Biochemist: The target is the Phage Tail Collar Domain from Azospirillaceae.

Target sequence: MSDSFIGETRYIAGTVIPEGWLKCDGAILPVKKYEALFMVIGWKYGGTPGSGENTTFALPNLMQTPEARSGMTPIIAYRGMFPQQR

Starting minibinder sequence: MSEEEEEVEEFQVLLLDNMEQALAYFERYPVSDEEGKRVYEEVKRQVAFLRKKISPERRAAILAELRTISPEKFQKIQEAYKRKYDNQ

Backbone model:
Amino acid sequence: MSDSFIGETRYIAGTVIPEGWLKCDGAILPVKKYEALFMVIGWKYGGTPGSGENTTFALPNLMQTPEARSGMTPIIAYRGMFPQQR
Amino acid sequence: MSEEEEEVEEFQVLLLDNMEQALAYFERYPVSDEEGKRVYEEVKRQVAFLRKKISPERRAAILAELRTISPEKFQKIQEAYKRKYDNQ
């Protein structure tokens, strides 16, 4: 079975976030710390594109989806395989 | 084109758009370490591939359609993409 890819989103039944994943709660993150994830999602969900070297980007906020409101936890991978094309 | 093939293309267009923004940023403010350099080079290869695969007109149409994409639609196109590449 393939591993996750960077930027992949999933819903999990628990509240413990697996290693290599972040909660999709709209958090603003420094690009310098999450360079690979930023390369996949860019500023699609927000951030500070005009802030030069110290720019930030936002995670998606999936907390209001039906799955999240039913008790699932939305997560996004910041480590893993890169999205591939064949 | 089947619905699944269309959904994979939609996901690829979103990916291409995001990756191009990131490349422009890292051309000006280079990545900080070896892992970042490796990922940057991979992103460059993916962008080149997707630009050849997807015409500018098709890309623009898809981006306009997806500007207001719902979380449900996004999940659907992501799942189509995963199905195509999880079997490889």
């Amino acid at each position: 079975m393939s591993d996750s890819f960077i930027g992949e989103t999933r819903y999990i039944a628990g509240t413990v976030i697996p290693e290599g994943w972040l909660k999709c709660d709209g958090a603003i993150l420094p690009v310098k710390k999450y360079e690979a994830l930023f390369m996949v999602i860019g500023w699609k969900y927000g951030g500070t594109p005009g802030s030069g070297e110290n720019t930030t980007f936002a995670l998606p906020n999936l907390m209001q989806t039906p799955e999240a409101r039913s008790g699932m936890t939305p997560i996004i991978a910041y480590r893993g395989m890169f999205p591939q094309q064949r | 084109m089947s619905e699944e093939e269309e959904e994979v293309e939609e996901f690829q267009v979103l990916l291409l758009d995001n990756m191009e923004q990131a490349l422009a940023y890292f051309e000006r403010y280079p990545v900080s370490d070896e892992e970042g350099k490796r990922v940057y080079e991979e992103v460059k290869r993916q962008v080149a591939f997707l630009r050849k695969k997807i015409s500018p007109e098709r890309r623009a149409a898809i981006l306009a359609e997806l500007r207001t994409i719902s979380p449900e639609k996004f999940q659907k196109i992501q799942e189509a993409y995963k199905r195509k590449y999880d079997n490889q």

Every structure and binding effect we discuss is predicted by computation rather than measured.

What does F11->M do in the binder's first helix?

Structural biologist: Predicted affinity stays about the same, so the starting design remains the parent sequence. The binder's F11 rests against target F5, whereas methionine finds no steady partner. That aromatic pairing appears dispensable.

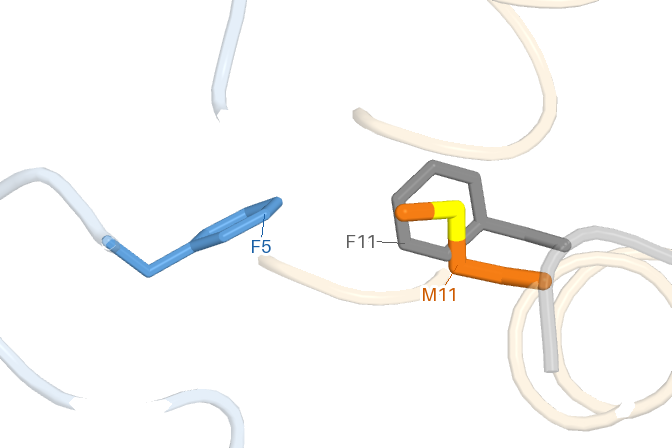
F11->M beside target F5, with the old side chain in gray, the new one in orange and the target in blue. Here and below, any dashes link polar atoms that lie close in one sampled model; the text goes by what most predictions agree on, which may be fewer bonds.

Biochemist: What about A22->R in the first helix, together with F49->H in the second?

Structural biologist: Predicted affinity decreases sharply, and both substitutions are dropped. In the parent sequence, A22 sits against F38 and M39 on a target helix, while F49 meets target Q85. The variant cannot be placed reliably on the target. A long, charged arginine may not fit that hydrophobic spot, but this round cannot separate the substitutions.

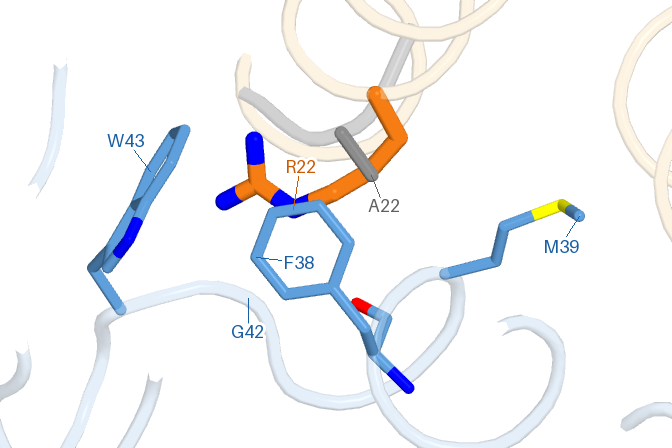
A22->R with target residues F38, M39, G42 and W43.

Biochemist: And A22->I alone?

Structural biologist: It is predicted to weaken binding greatly, so alanine stays. Again, no dependable bound arrangement emerges. Isoleucine is hydrophobic, as target F38 and M39 are, so I infer a problem of size: its branched side chain probably crowds a place where the helices approach closely. That would also fit the arginine result.

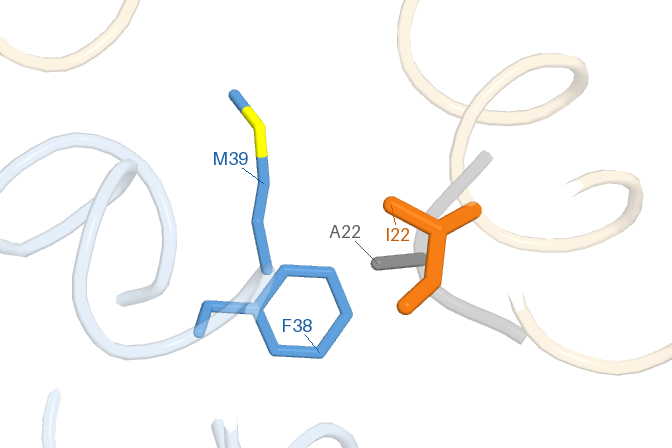
A22->I next to target F38 and M39.

Biochemist: How does D86->E fare, in the binder's fourth helix?

Structural biologist: It leaves predicted affinity essentially unchanged and is not kept. D86 only grazes target S2. The longer glutamate brings its negative charge near target D3, and the binder's L50 and Y85 lose touch with target Q85 and R86, respectively. Any repulsion seems too mild to matter.

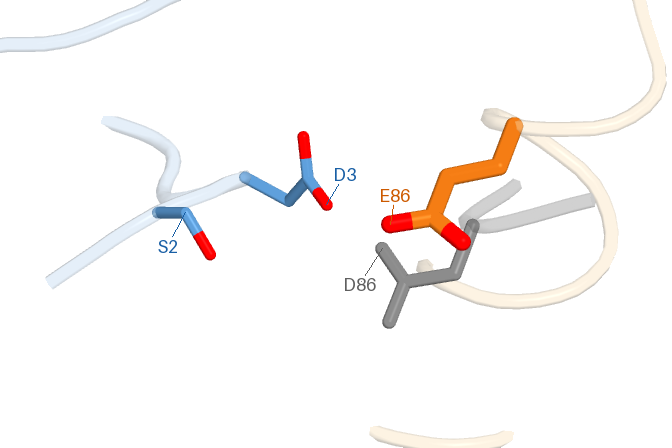
D86->E near target S2 and D3.

Biochemist: What happens with F49->R?

Structural biologist: Predicted affinity holds steady, and the parent sequence stands. Arginine lies against target Q85, as phenylalanine does, and adds a hydrogen bond to its backbone. Other contacts disappear, including the hydrogen bond from binder Q46 to the backbone of target P83, so gains and losses may cancel.

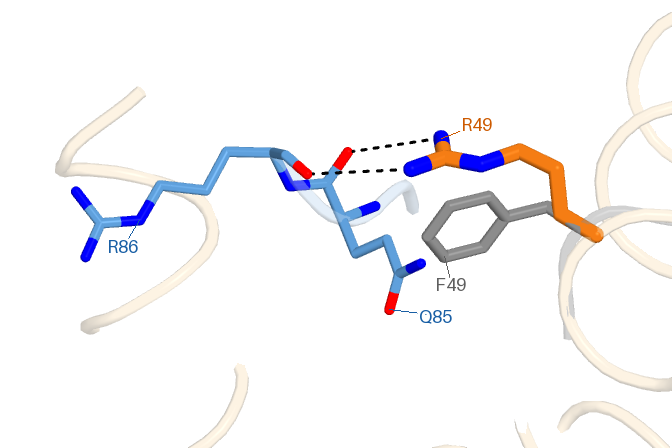
F49->R alongside target Q85 and R86.

Biochemist: And Y40->L, in the binder's second helix?

Structural biologist: This is predicted neither to strengthen nor to weaken binding appreciably, so tyrosine remains. Either side chain contacts target M39. Leucine seems to offer that methionine an adequate nonpolar surface without a ring or a hydroxyl.

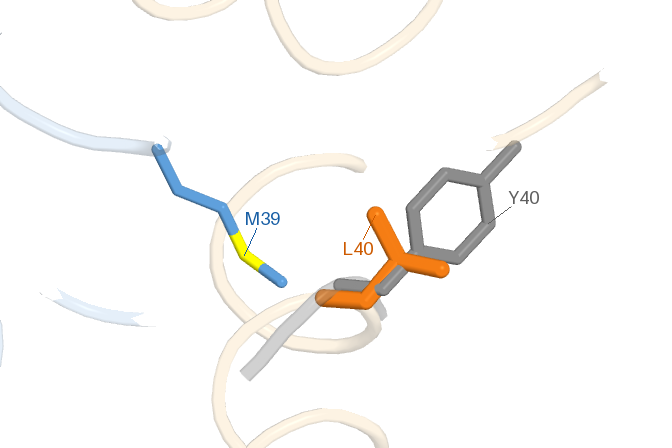
Y40->L beside target M39.

Biochemist: What comes of pairing Q12->N in the first helix with F74->Y in the fourth?

Structural biologist: There is no real change in predicted affinity, and neither is carried forward. Asparagine, though shorter, preserves glutamine's hydrogen bond to target Q85. Binder position 74 stays peripheral, brushing target T9 and Y45 as phenylalanine, and K44 and Y45 as tyrosine. The added hydroxyl finds no steady partner on the target.

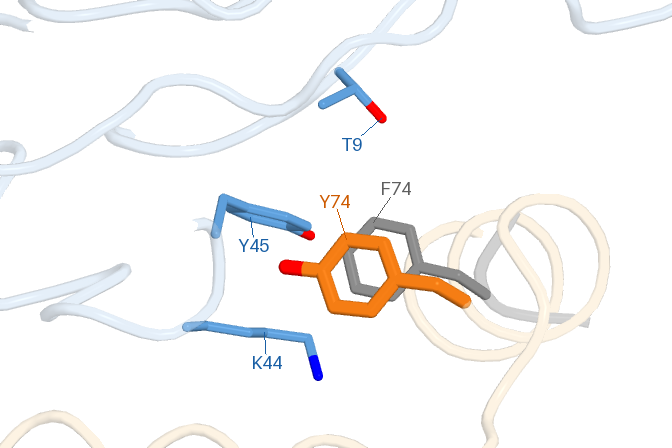
F74->Y with target T9, K44 and Y45.

Biochemist: How about V31->Q with P71->M?

Structural biologist: Together they are predicted to weaken binding severely, and both are discarded. The binder's V31, in the loop after the first helix, normally touches target E35, and P71 in the fourth helix touches target T65. The variant's placement is too uncertain to read new contacts. Either a more polar loop or the loss of proline's backbone constraint could be responsible.

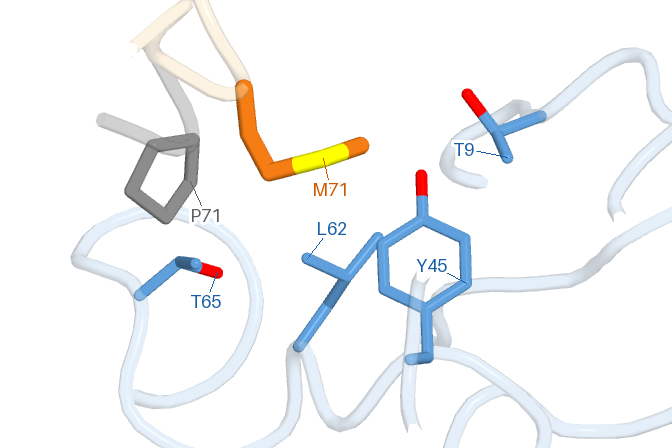
P71->M among target T9, Y45, L62 and T65.

Biochemist: What does L15->Y do in the first helix?

Structural biologist: Predicted affinity is much the same, so leucine stays. Tyrosine maintains leucine's contact with target P83 and also reaches target V40, while the binder's Y25 loses its hydrogen bond to the backbone of target G52. There appears to be room for a ring, but no net reward.

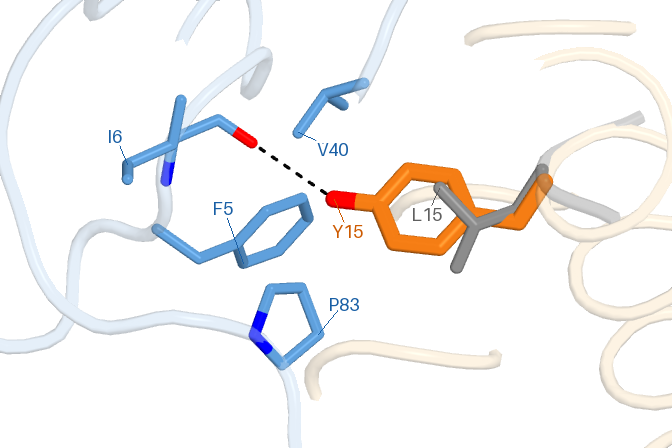
L15->Y with target F5, I6, V40 and P83.

Biochemist: And Q78->D plus K84->E, both in the fourth helix?

Structural biologist: Predicted affinity hardly moves, and the pair is set aside. Q78 lies against target F5, E8 and T9, hydrogen bonding to T9. Aspartate instead forms a salt bridge with target K44 and a hydrogen bond with target Y45. Binder position 84, previously without a steady partner, gains a salt bridge to target R86. Charged groups must shed water to pair, which may explain why this exchange only breaks even.

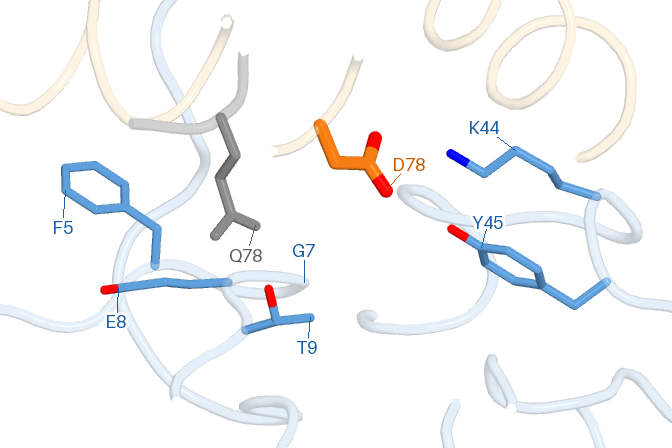
Q78->D with target F5, E8, T9, K44 and Y45.

Biochemist: What is the result of E42->L in the second helix?

Structural biologist: Predicted affinity increases, and this becomes the parent sequence. Both glutamate and leucine lie against target F82, but a nonpolar side chain probably suits the phenyl ring better than a carboxylate does. The binder's V31 also gains contact with target M39. The improvement comes despite lost hydrogen bonds from binder Y25 and Q46, and a lost contact between binder L15 and target P83.

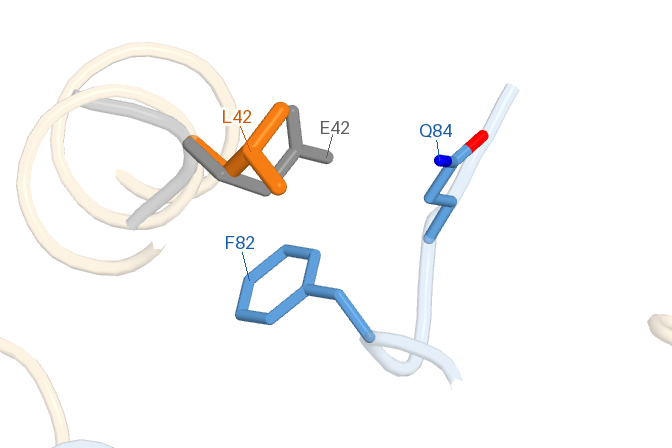
E42->L near target F82 and Q84.

Biochemist: On that background, what about Y81->F in the fourth helix?

Structural biologist: It is predicted to strengthen binding, and joins L42 in the parent sequence. Tyrosine contacts target F5 and P83 and hydrogen bonds to the backbone of P83 and Q84. Phenylalanine gives up those bonds but nestles against F5, P83 and Q84, and binder L15 regains target P83. Perhaps the hydroxyl's bonds do not repay the cost of burying it in this largely nonpolar site.

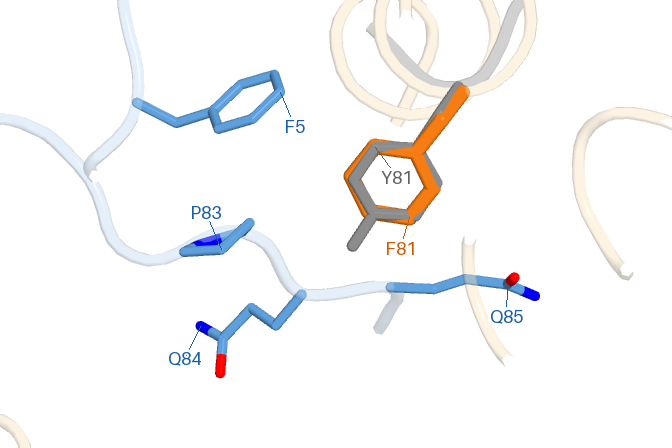
Y81->F with target F5, P83, Q84 and Q85.

Biochemist: How does V31->P do in the binder's loop?

Structural biologist: Predicted affinity is about level, so valine is retained. Valine touches target E35 and M39, and proline keeps only M39. New contacts elsewhere, including a hydrogen bond from binder K82 to target S2, bring no net benefit. The loop seems to tolerate another compact, nonpolar residue.

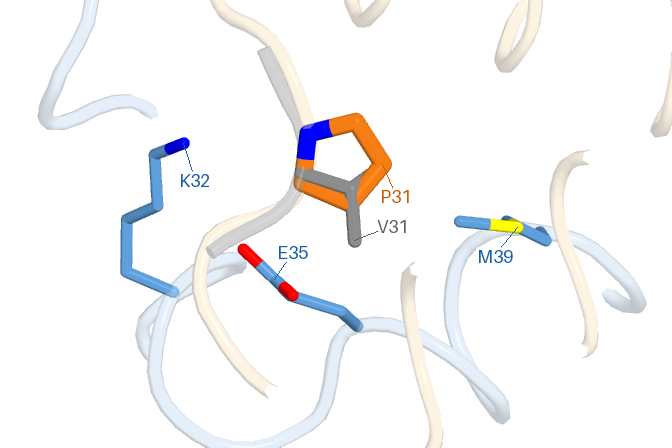
V31->P beside target K32, E35 and M39.

Biochemist: What about F49->H combined with F81->W?

Structural biologist: Predicted affinity decreases, and the parent sequence keeps both phenylalanines. Histidine only skims target Q85, which F49 contacts more fully. Tryptophan retains target F5, P83 and Q84 and extends to Q85. Elsewhere, the backbone of binder D33 loses its hydrogen bond to target E35, and binder Y85 parts from target M81. The larger ring might shift the fit, but neither substitution can be blamed alone.

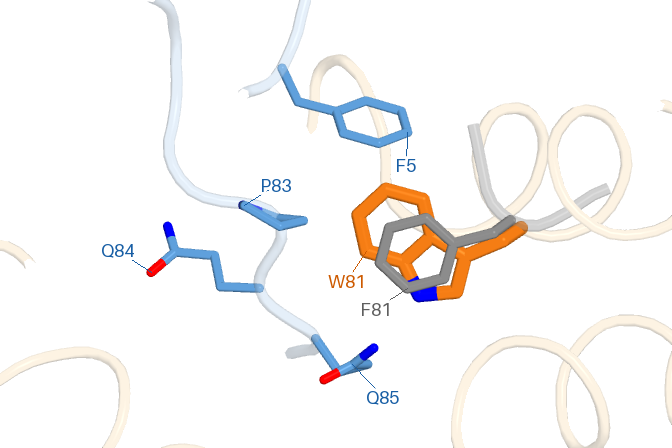
F81->W with target F5, P83, Q84 and Q85.

Biochemist: And V43->G with F49->H, both in the second helix?

Structural biologist: This pair is predicted to strengthen binding, and both enter the parent sequence. V43 sits against target M39 and F82, which glycine scarcely reaches, and H49 again has little contact with target Q85. Meanwhile, binder L23 meets target M39 as binder V31 leaves it, and binder Q46 recovers its hydrogen bond to the backbone of target P83. Removing bulk may let neighboring residues settle better, though the contacts do not establish that or say which substitution is responsible.

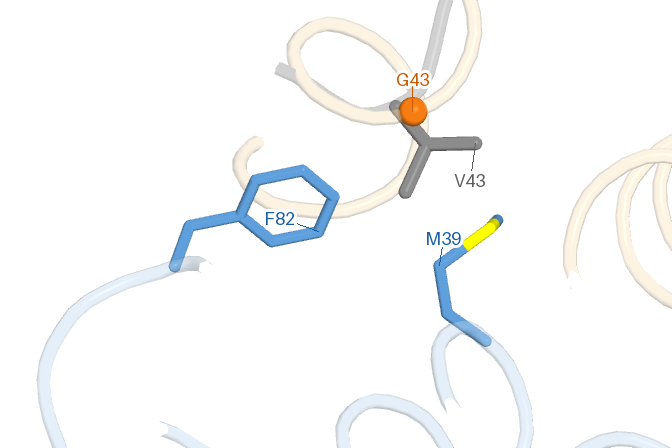
V43->G next to target M39 and F82.

Biochemist: What does V31->P do in this parent sequence?

Structural biologist: It makes little difference to predicted affinity and is left out. Proline has only a glancing contact with valine's partner, target E35. The binder's S32 loses its hydrogen bonding to E35, but the backbone of binder G36 bonds to it instead, which may compensate.

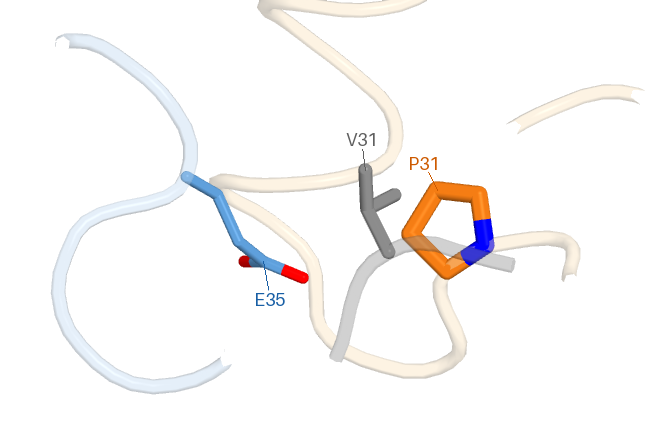
V31->P near target E35.

Biochemist: What about reversing a charge in the second helix, with R45->E?

Structural biologist: Predicted affinity is effectively unaltered, so arginine stays. R45 has no persistent partner on the target, and glutamate merely brushes target Q84. The position is probably too peripheral for its charge to count.

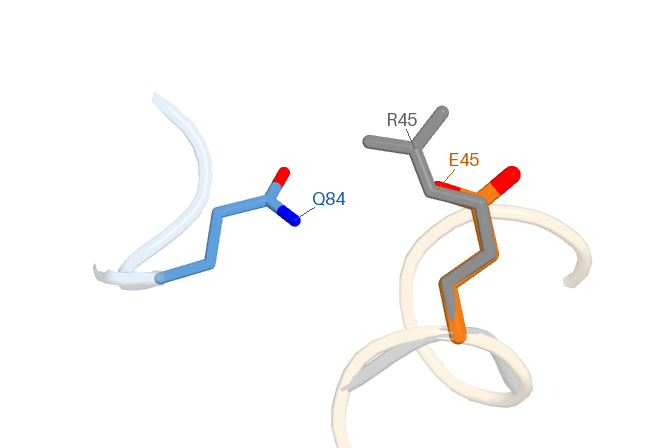
R45->E beside target Q84.

Biochemist: And R45->E together with F81->W?

Structural biologist: Predicted affinity remains close to that of the parent sequence, and neither is adopted. E45 again just skirts target Q84, while tryptophan meets the same target residues as phenylalanine: F5, P83 and Q84. Hydrogen bonding to target Q85 passes from binder Q12 to Q46. Since R45->E alone is neutral, tryptophan seems tolerated in this background without adding anything.

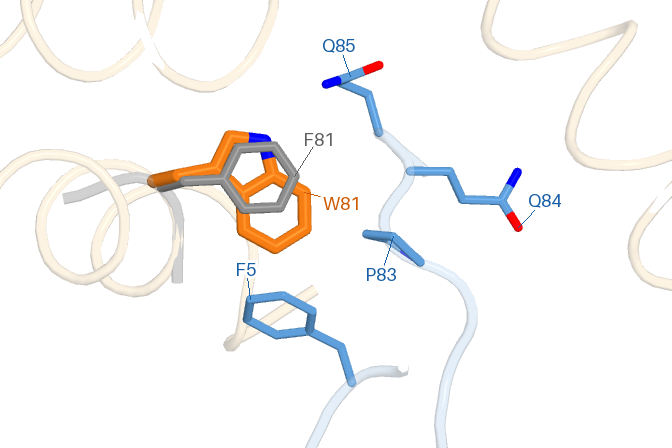
F81->W among target F5, P83, Q84 and Q85.

Biochemist: Which design comes out best overall?

Structural biologist: The one carrying E42->L, V43->G, F49->H and Y81->F. Its predicted affinity increases greatly over the starting design, and its interface is modelled with confidence.

Final sequence: MSEEEEEVEEFQVLLLDNMEQALAYFERYPVSDEEGKRVYELGKRQVAHLRKKISPERRAAILAELRTISPEKFQKIQEAFKRKYDNQ

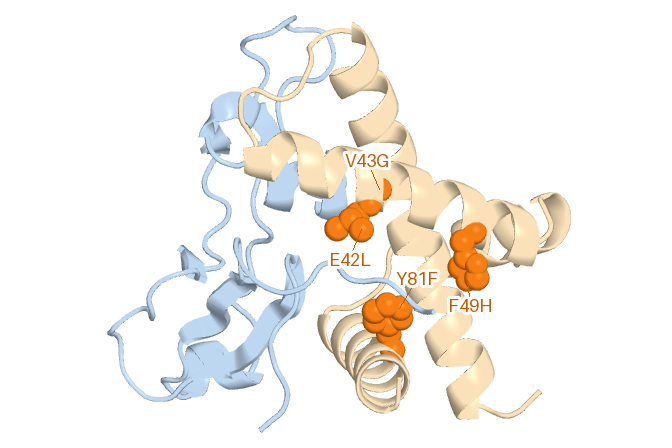
The whole final complex, with the target in pale blue, the binder in pale orange and side chains that differ from the start as orange spheres.

Biochemist: So what does this target want from a binder?

Structural biologist: The predictions favor well-fitted nonpolar side chains at two patches. Around target F38 and M39, they favor a small residue at binder position 22, accompanied by the aromatic Y25 and F26 and the nonpolar M19 and L23, although those neighbors are never varied. Around target F5, F82 and P83, they favor leucine over glutamate at binder position 42 and phenylalanine over tyrosine at 81, where tryptophan shows no advantage. Glycine at 43 and histidine at 49 are supported only as a pair.

Polar contacts complete the modelled interface: binder S32 with target E35, binder Q46 and Q78 with the target backbone, and binder K82 with target E8. Swapping in other hydrogen bonds or salt bridges brings no predicted gain in itself. Above all, the predictions argue against bulk at binder position 22, and against combining glutamine at 31 with methionine at 71.